Biochemist: The target is a YgjP-like metallopeptidase domain-containing protein from Kocuria: MPSRRAPQPPADLPEIIVQRSARRTKTVSAHFSGDAIVLAVPQRATRAQIDHWSATLVPKVLAKRRAAESAARSRSTDTALEEMARRLSEAYLDGAARPTSVRWSTRQHSRWGSATPSTGTIRIAHRLAQAPEWVLETVVLHELVHLLEAHHNERFWSLARRHPRANDAAQFLDGVAWAESHGAGEAPRTGTEEAPRDPAH

The starting minibinder has 78 residues: MTREELIDFLEGDGDVYDVVQDVLNLKEDNILFFLFYYEDEDGNRYQAYIDMEIEYNPENDTYEAKITDIKVKKLKKR

Predicted complex (target, then binder):
């Protein structure tokens, strides 16, 4: 009968899946598939060989993934977001936009961010922490421009579109918004010229 | 073997090609490590470690593999 105090499976310990291939003669590889690590080996690999290769490659794969996860968490901190905002203001706005704070927010429902020009505060939807960096940059730049231009006029768009990927980011975000509406609502319009980010803007 | 020759060898090896294609078909960012063995004309044996990153390239709308490290170790006989 299995022990009721069998070792707790750690939530962070990946499953290791051994895949054998007749085509493999001299290569061994390891990569993630979902949360599992796939160790691909030659068809005739012995248990001792598999144990050796697992001990060699699994720690490398796991360490690299954990480093990537740590870098992503670091990028999502408020400090990193404030640094990004400063770089974008300098690069695209001649440093004219000077927010007093830029923070992640979990209270953004159907908006990607907001700006309050009277206080100089910017909030960015935390769900963008996992977005490609060029998407996040476009959103942050957009809110920085709101500190300079209150309305989505031609001047606003001339500034907000200075990011080289602005159109791609707008299309990406329209797709995400459509998917999040559960398909019951209308798809957002494509393009950057008329996509509202916050009714208060 | 030069770095360029090793890359050419890996791209032409059917086992390596199949693994890279399988990982690219997952359509997600990934990290892929290879360990493989080869011989030179004098019969010297080597072990190579090759690290790759799989990343989405939005310009091409594809996932692409990029070699990020190569290490080669000469093996002792047998």
């Amino acid at each position: 009968m299995p022990s009721r105090r069998a070792p707790q499976p750690p939530a962070d310990l990946p499953e290791i899946i051994v895949q054998r291939s007749a085509r493999r003669t001299k290569t061994v590889s390891a990569h993630f598939s979902g949360d599992a690590i796939v160790l691909a080996v030659p068809q005739r690999a012995t248990r001792a060989q598999i144990d050796h290769w697992s001990a060699t490659l699994v720690p490398k794969v796991l360490a690299k993934r954990r480093a990537a996860e740590s870098a992503a968490r670091s990028r999502s901190t408020d400090t990193a977001l404030e640094e990004m905002a400063r770089r974008l203001s300098e690069a695209y706005l001649d440093g004219a936009a000077r927010p007093t704070s830029v923070r992640w927010s979990t209270r953004q429902h159907s908006r990607w961010g907001s700006a309050t020009p009277s206080t100089g505060t910017i909030r960015i939807a935390h769900r963008l922490a996992q977005a490609p960096e060029w998407v996040l940059e476009t959103v942050v730049l957009h809110e920085l421009v709101h500190l300079l231009e209150a309305h989505h006029n031609e001047r606003f768009w001339s500034l907000a579109r200075r990011h080289p990927r602005a159109n791609d980011a707008a299309q990406f975000l329209d797709g995400v918004a459509w998917a999040e509406s559960h398909g019951a609502g209308e798809a957002p319009r494509t393009g950057t010229e008329e996509a509202p980010r916050d009714p208060a803007h | 073997m030069t770095r360029e020759e090793l890359i050419d060898f890996l791209e032409g090896d059917g086992d390596v090609y199949d693994v890279v294609q399988d990982v690219l078909n997952l359509k997600e960012d990934n990290i892929l490590f290879f360990l493989f063995y080869y011989e030179d004309e004098d019969g010297n044996r080597y072990q190579a470690y090759i690290d790759m990153e799989i990343e989405y390239n939005p310009e091409n709308d594809t996932y692409e593999a990029k070699i990020t490290d190569i290490k080669v170790k000469k093996l002792k006989k047998r």

Where do they meet?

Structural biologist: The binder's first strand pairs with the target strand spanning Thr27 to Phe32. Alongside lie a basic target loop, Arg23 to Lys26, and a helical surface bearing Trp53, Leu57, Lys60, Val61 and Lys64. All structures and binding changes here are computed predictions, not observations.

Biochemist: Binder Gly14, in the second helix, has no stable target contact. Is binding up, down or flat after G14Y?

Structural biologist: Flat, by prediction, so the start remains the working design. The tyrosine only grazes target Arg23, probably adding little interface.

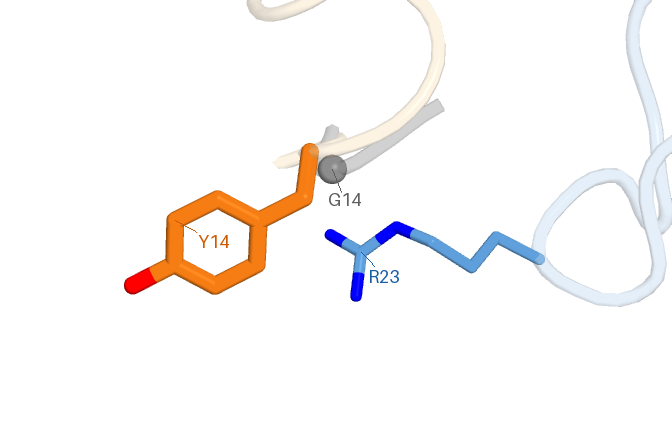
G14Y beside target Arg23, with the old residue gray, the new orange and target residues blue. Throughout, dashed lines are the polar contacts of just the one model drawn; the description keeps to bonds found in a majority of the models.

Biochemist: Binder Tyr49, in the second strand, rests against target Thr56 and Lys60. Does Y49E change the hold?

Structural biologist: Yes, it is predicted to hold better, and this candidate becomes the working design. Glu49 forms a salt bridge with Lys60, suggesting that a complementary charge serves better here than aromatic packing.

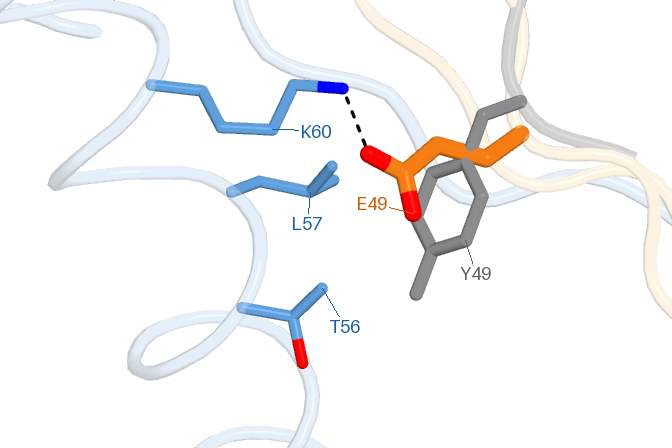
Y49E with target Thr56, Leu57 and Lys60.

Biochemist: Binder Phe36, in the first strand, lies against target Lys26 and Thr27. What is the net effect of F36G?

Structural biologist: A predicted loss in binding. Glycine scarcely reaches either residue. Losing the ring removes packing, and glycine's flexibility may also loosen the strand.

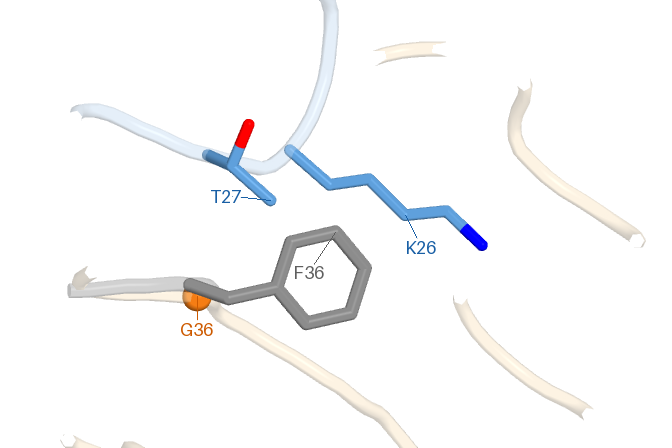
F36G near target Lys26 and Thr27, with the old binder overlaid on the new pose.

Biochemist: Binder Asp15, in the second helix, hydrogen-bonds to the backbone of target Thr25. Up, down or flat after D15E?

Structural biologist: Up in the model, and the replacement is kept. Glu15 hydrogen-bonds to the target backbone at Thr25, Lys26 and Thr27 and to both threonine side chains, while packing against Arg24, Lys26 and Thr27. The extra methylene apparently brings the carboxylate within reach of these donors. Elsewhere, binder Asp51 gains a salt bridge to target Lys64.

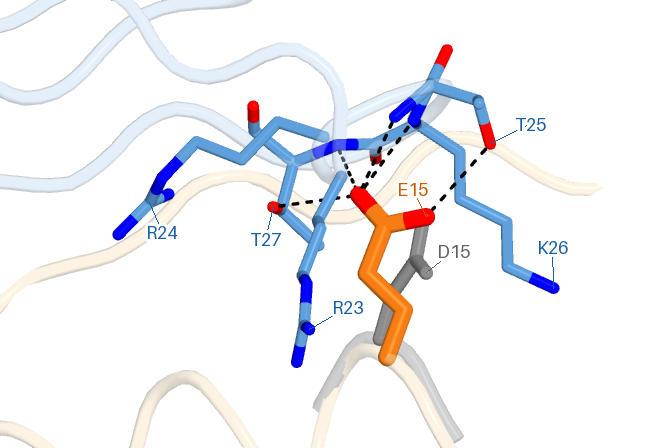
D15E with target Arg23 through Thr27, the old binder overlaid on the new pose.

Biochemist: Binder Tyr37, in the first strand, packs and pairs backbones with target Lys26, and hydrogen-bonds to Trp53. Does Y37E hold any differently?

Structural biologist: Yes, it is expected to lose some hold. Glu37 merely brushes Lys26, and both hydrogen bonds disappear. A negative charge near lysine seems a poor substitute for the ring's fit.

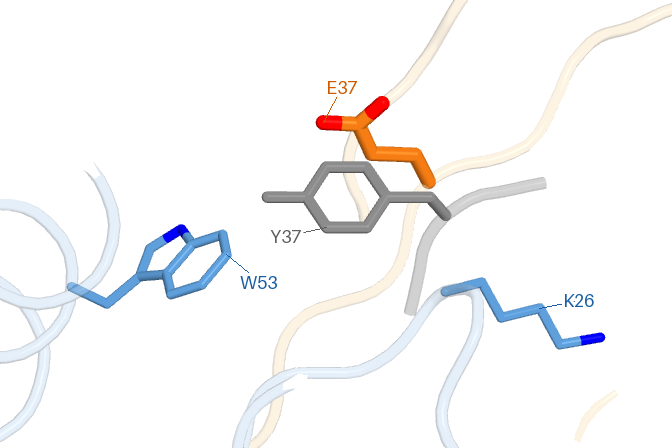
Y37E with target Lys26 and Trp53.

Biochemist: Binder Glu15 has that hydrogen-bond network with target Thr25 through Thr27. What is the net effect of E15Y?

Structural biologist: A large loss in predicted binding. Tyrosine leans on target Arg24 and Thr27, but the network vanishes, as does binder Asp13's salt bridge to target Lys26. Packing probably cannot repay those polar interactions.

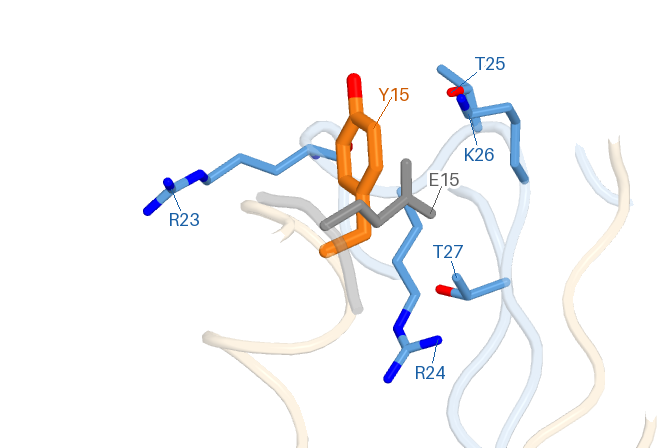
E15Y with target Arg23 through Thr27.

Biochemist: Binder Pro58 sits in a loop, without lasting target contact in the working design. Up, down or flat after P58E?

Structural biologist: Flat, as computed, so proline stays. Glutamate finds no steady partner either, which likely explains the indifference.

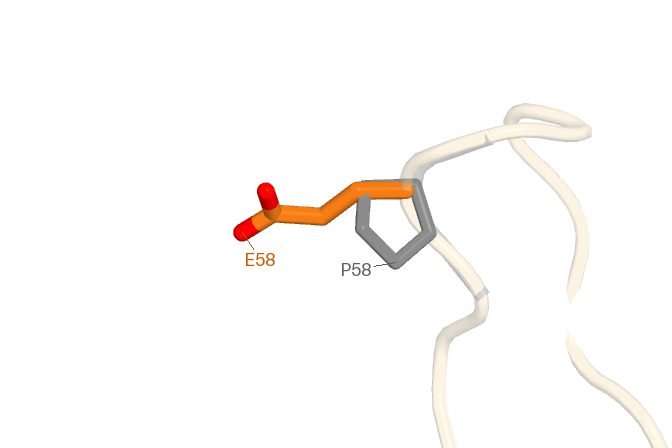
P58E, with the old binder overlaid on the new pose and no target residue near enough to draw.

Biochemist: Binder Leu32, in the first strand, skims target Ser29, Ala30 and His31. Does L32V alter the hold?

Structural biologist: Not really; predicted binding is about the same, and leucine stays. Valine settles against His31 while contacts elsewhere come and go, so leucine's extra length appears dispensable.

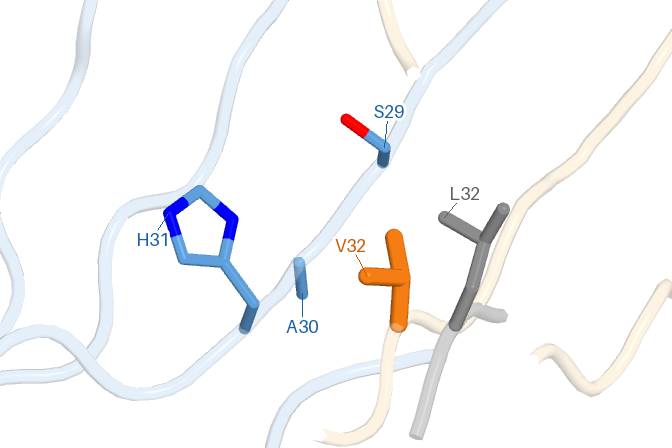
L32V with target Ser29, Ala30 and His31.

Biochemist: Binder Val23, in the second helix, also touches target His31. What is the net effect of V23T?

Structural biologist: Essentially none is predicted, so valine stays. Threonine is similar in size but more polar, and makes no persistent target contact, suggesting that this packing contributes little.

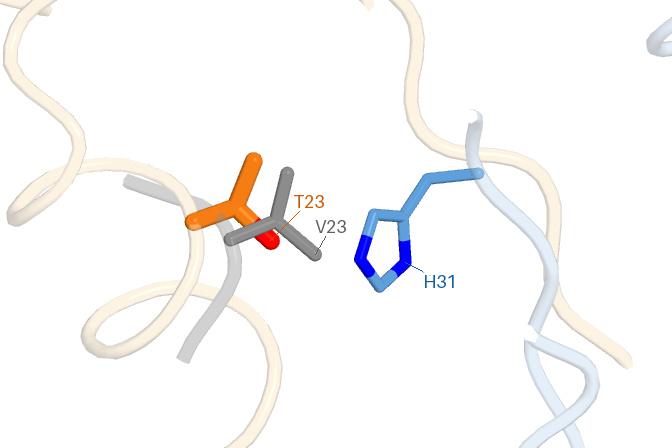
V23T beside target His31.

Biochemist: Binder Phe33, in the first strand, pairs backbones with target Ala30 and nestles against Leu57, Lys60 and Val61. Up, down or flat after F33R?

Structural biologist: Sharply down, by prediction. This candidate cannot be placed reliably on the target, so its contacts are unknown. Plausibly, arginine suits neither the hydrophobic patch nor the positive lysines bordering it.

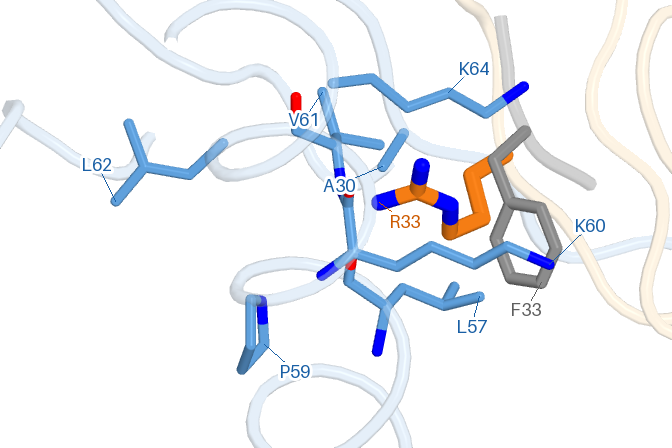
F33R overlaid on the earlier design's pose, near target Ala30, Leu57, Lys60, Val61 and Lys64.

Biochemist: Back to binder Glu15, hydrogen-bonded to target Thr25 through Thr27. Does E15W change the hold?

Structural biologist: Yes, the modelled hold is far weaker. Tryptophan lies against target Arg23, Arg24 and Thr27 without those hydrogen bonds, and binder Asp13 again loses its salt bridge. As with tyrosine, a ring seems unable to replace a well-placed carboxylate.

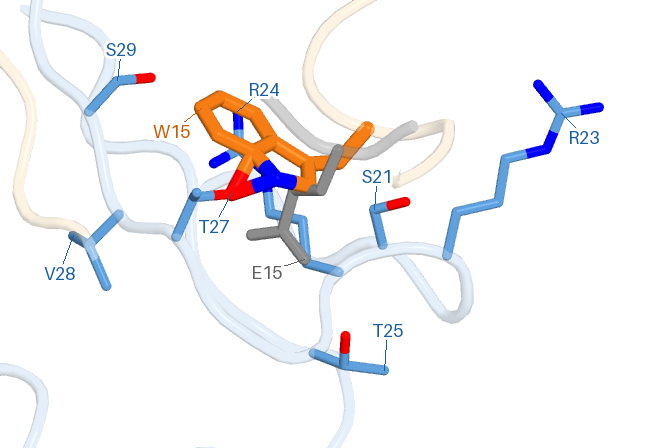
E15W near target Arg23, Arg24, Thr25 and Thr27, with the old binder overlaid on the new pose.

Biochemist: Binder Leu32 lightly contacts target Ser29 through His31. What is the net effect of L32K?

Structural biologist: A net loss in computed binding. Lysine packs against His31, but binder Val23, Asn30 and Ile31 lose their packing against target His31, Phe32 and Arg65, respectively. The tolerated valine shares some of those losses, so the added positive charge near a basic site may be the real cost.

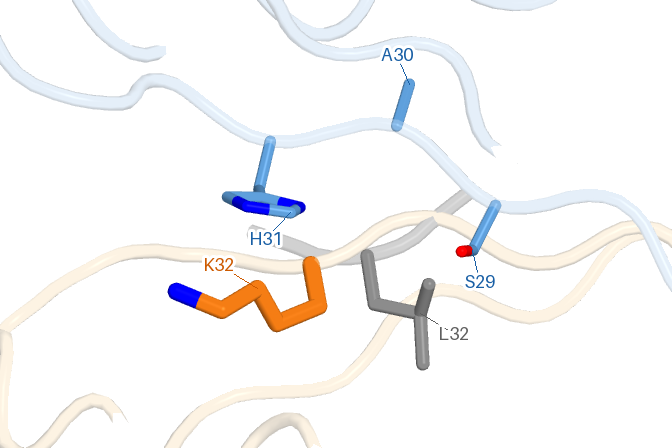
L32K with target Ser29, Ala30 and His31.

Biochemist: Binder Phe33 meets target Ala30 through its backbone, and Leu57, Lys60 and Val61 through packing. Up, down or flat after F33I?

Structural biologist: Strongly up in the prediction, and this becomes the working design. Ile33 keeps the same partners, while binder Ile31 gains packing against target Phe32, and binder Glu49 against target Lys60. The contacts alone hardly explain so large a gain. Perhaps the smaller, beta-branched side chain favors the strand conformation and lets the surfaces fit more closely.

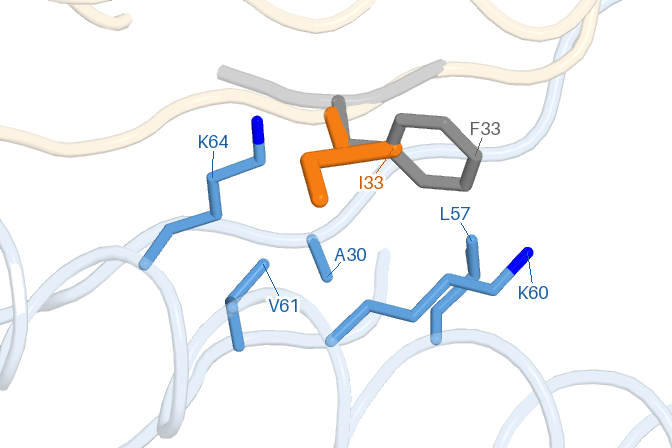
F33I with target Ala30, Leu57, Lys60, Val61 and Lys64.

Biochemist: Binder Asn30, in the first strand, touches target Phe32 and hydrogen-bonds to its backbone. Does N30M hold differently?

Structural biologist: Yes, it is predicted to hold less well. Methionine rests against target His31 instead, and binder Ile31 loses its contact with target Phe32. The asparagine amide probably helps fasten this end of the strand pairing.

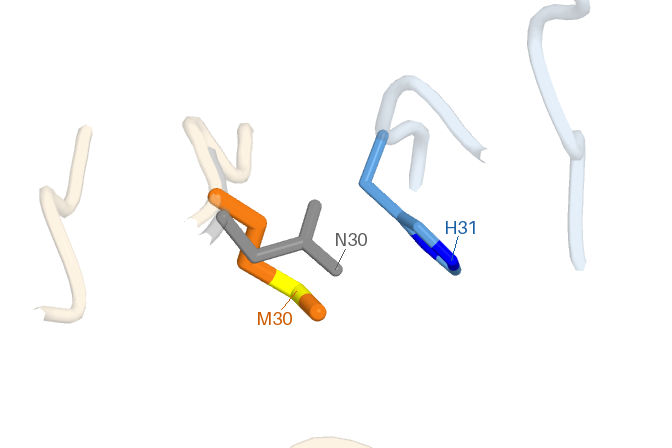
N30M beside target His31, with the old binder overlaid on the new pose.

Biochemist: Binder Tyr37 pairs backbones with target Lys26 and hydrogen-bonds to Trp53. What is the net effect of Y37W?

Structural biologist: No appreciable change in modelled binding, so tyrosine stays. Tryptophan preserves the backbone pairing and spreads over target Lys26, Thr27, Val28 and Trp53. Broader packing may offset the lost Trp53 hydrogen bond, a compensation that glutamate lacks.

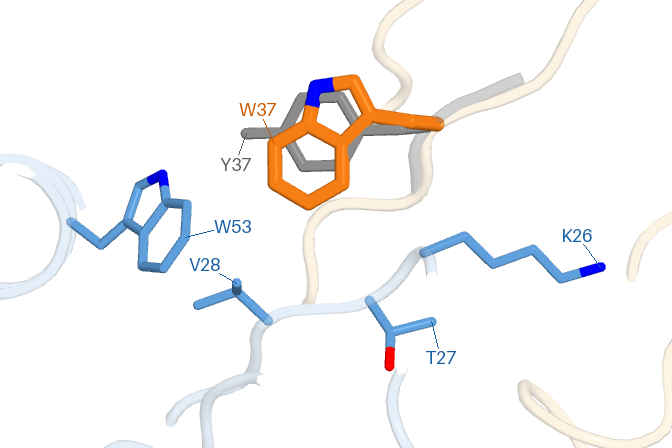
Y37W with target Lys26, Thr27, Val28 and Trp53.

Biochemist: Which candidate comes out best overall?

Structural biologist: The one combining Y49E, D15E and F33I. It is predicted to bind far better than the start, with a confidently modelled interface. Its sequence is: MTREELIDFLEGDGEVYDVVQDVLNLKEDNILIFLFYYEDEDGNRYQAEIDMEIEYNPENDTYEAKITDIKVKKLKKR

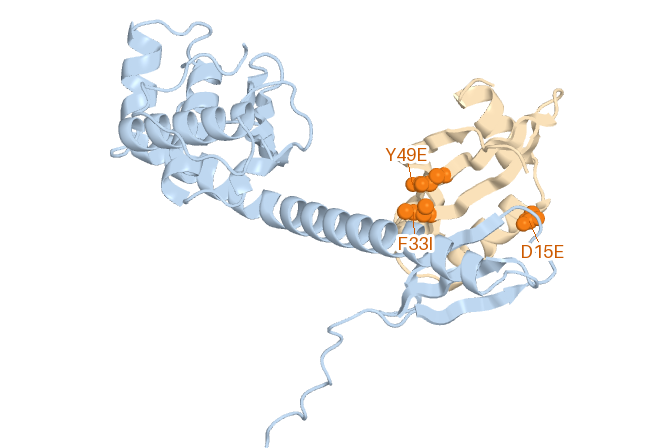
The final complex, with the target pale blue, the binder pale orange and side chains differing from the start as orange spheres.

Biochemist: So what does this target want from a binder?

Structural biologist: The predictions favor a paired strand, with binder positions 33, 35 and 37 bonded to the backbones of target Ala30, Val28 and Lys26. Along that binder strand, they prefer a compact, branched hydrophobe at 33, an aromatic ring at 37, phenylalanine over glycine at 36, and a hydrogen-bonding asparagine at 30.

Around the strand, they favor precisely placed acids: binder Glu15 reaching the target backbone from Thr25 to Thr27, and binder Glu49 pairing with target Lys60. Binder positions 14, 23 and 58 tolerate the replacements tried, as does 32 with valine.

They argue against aromatic rings at 15, positive charge at 32 or 33, and trading the ring at 37 for an acid. Even on this basic surface, negative charge appears to help only where it reaches a partner without sacrificing the strand's fit.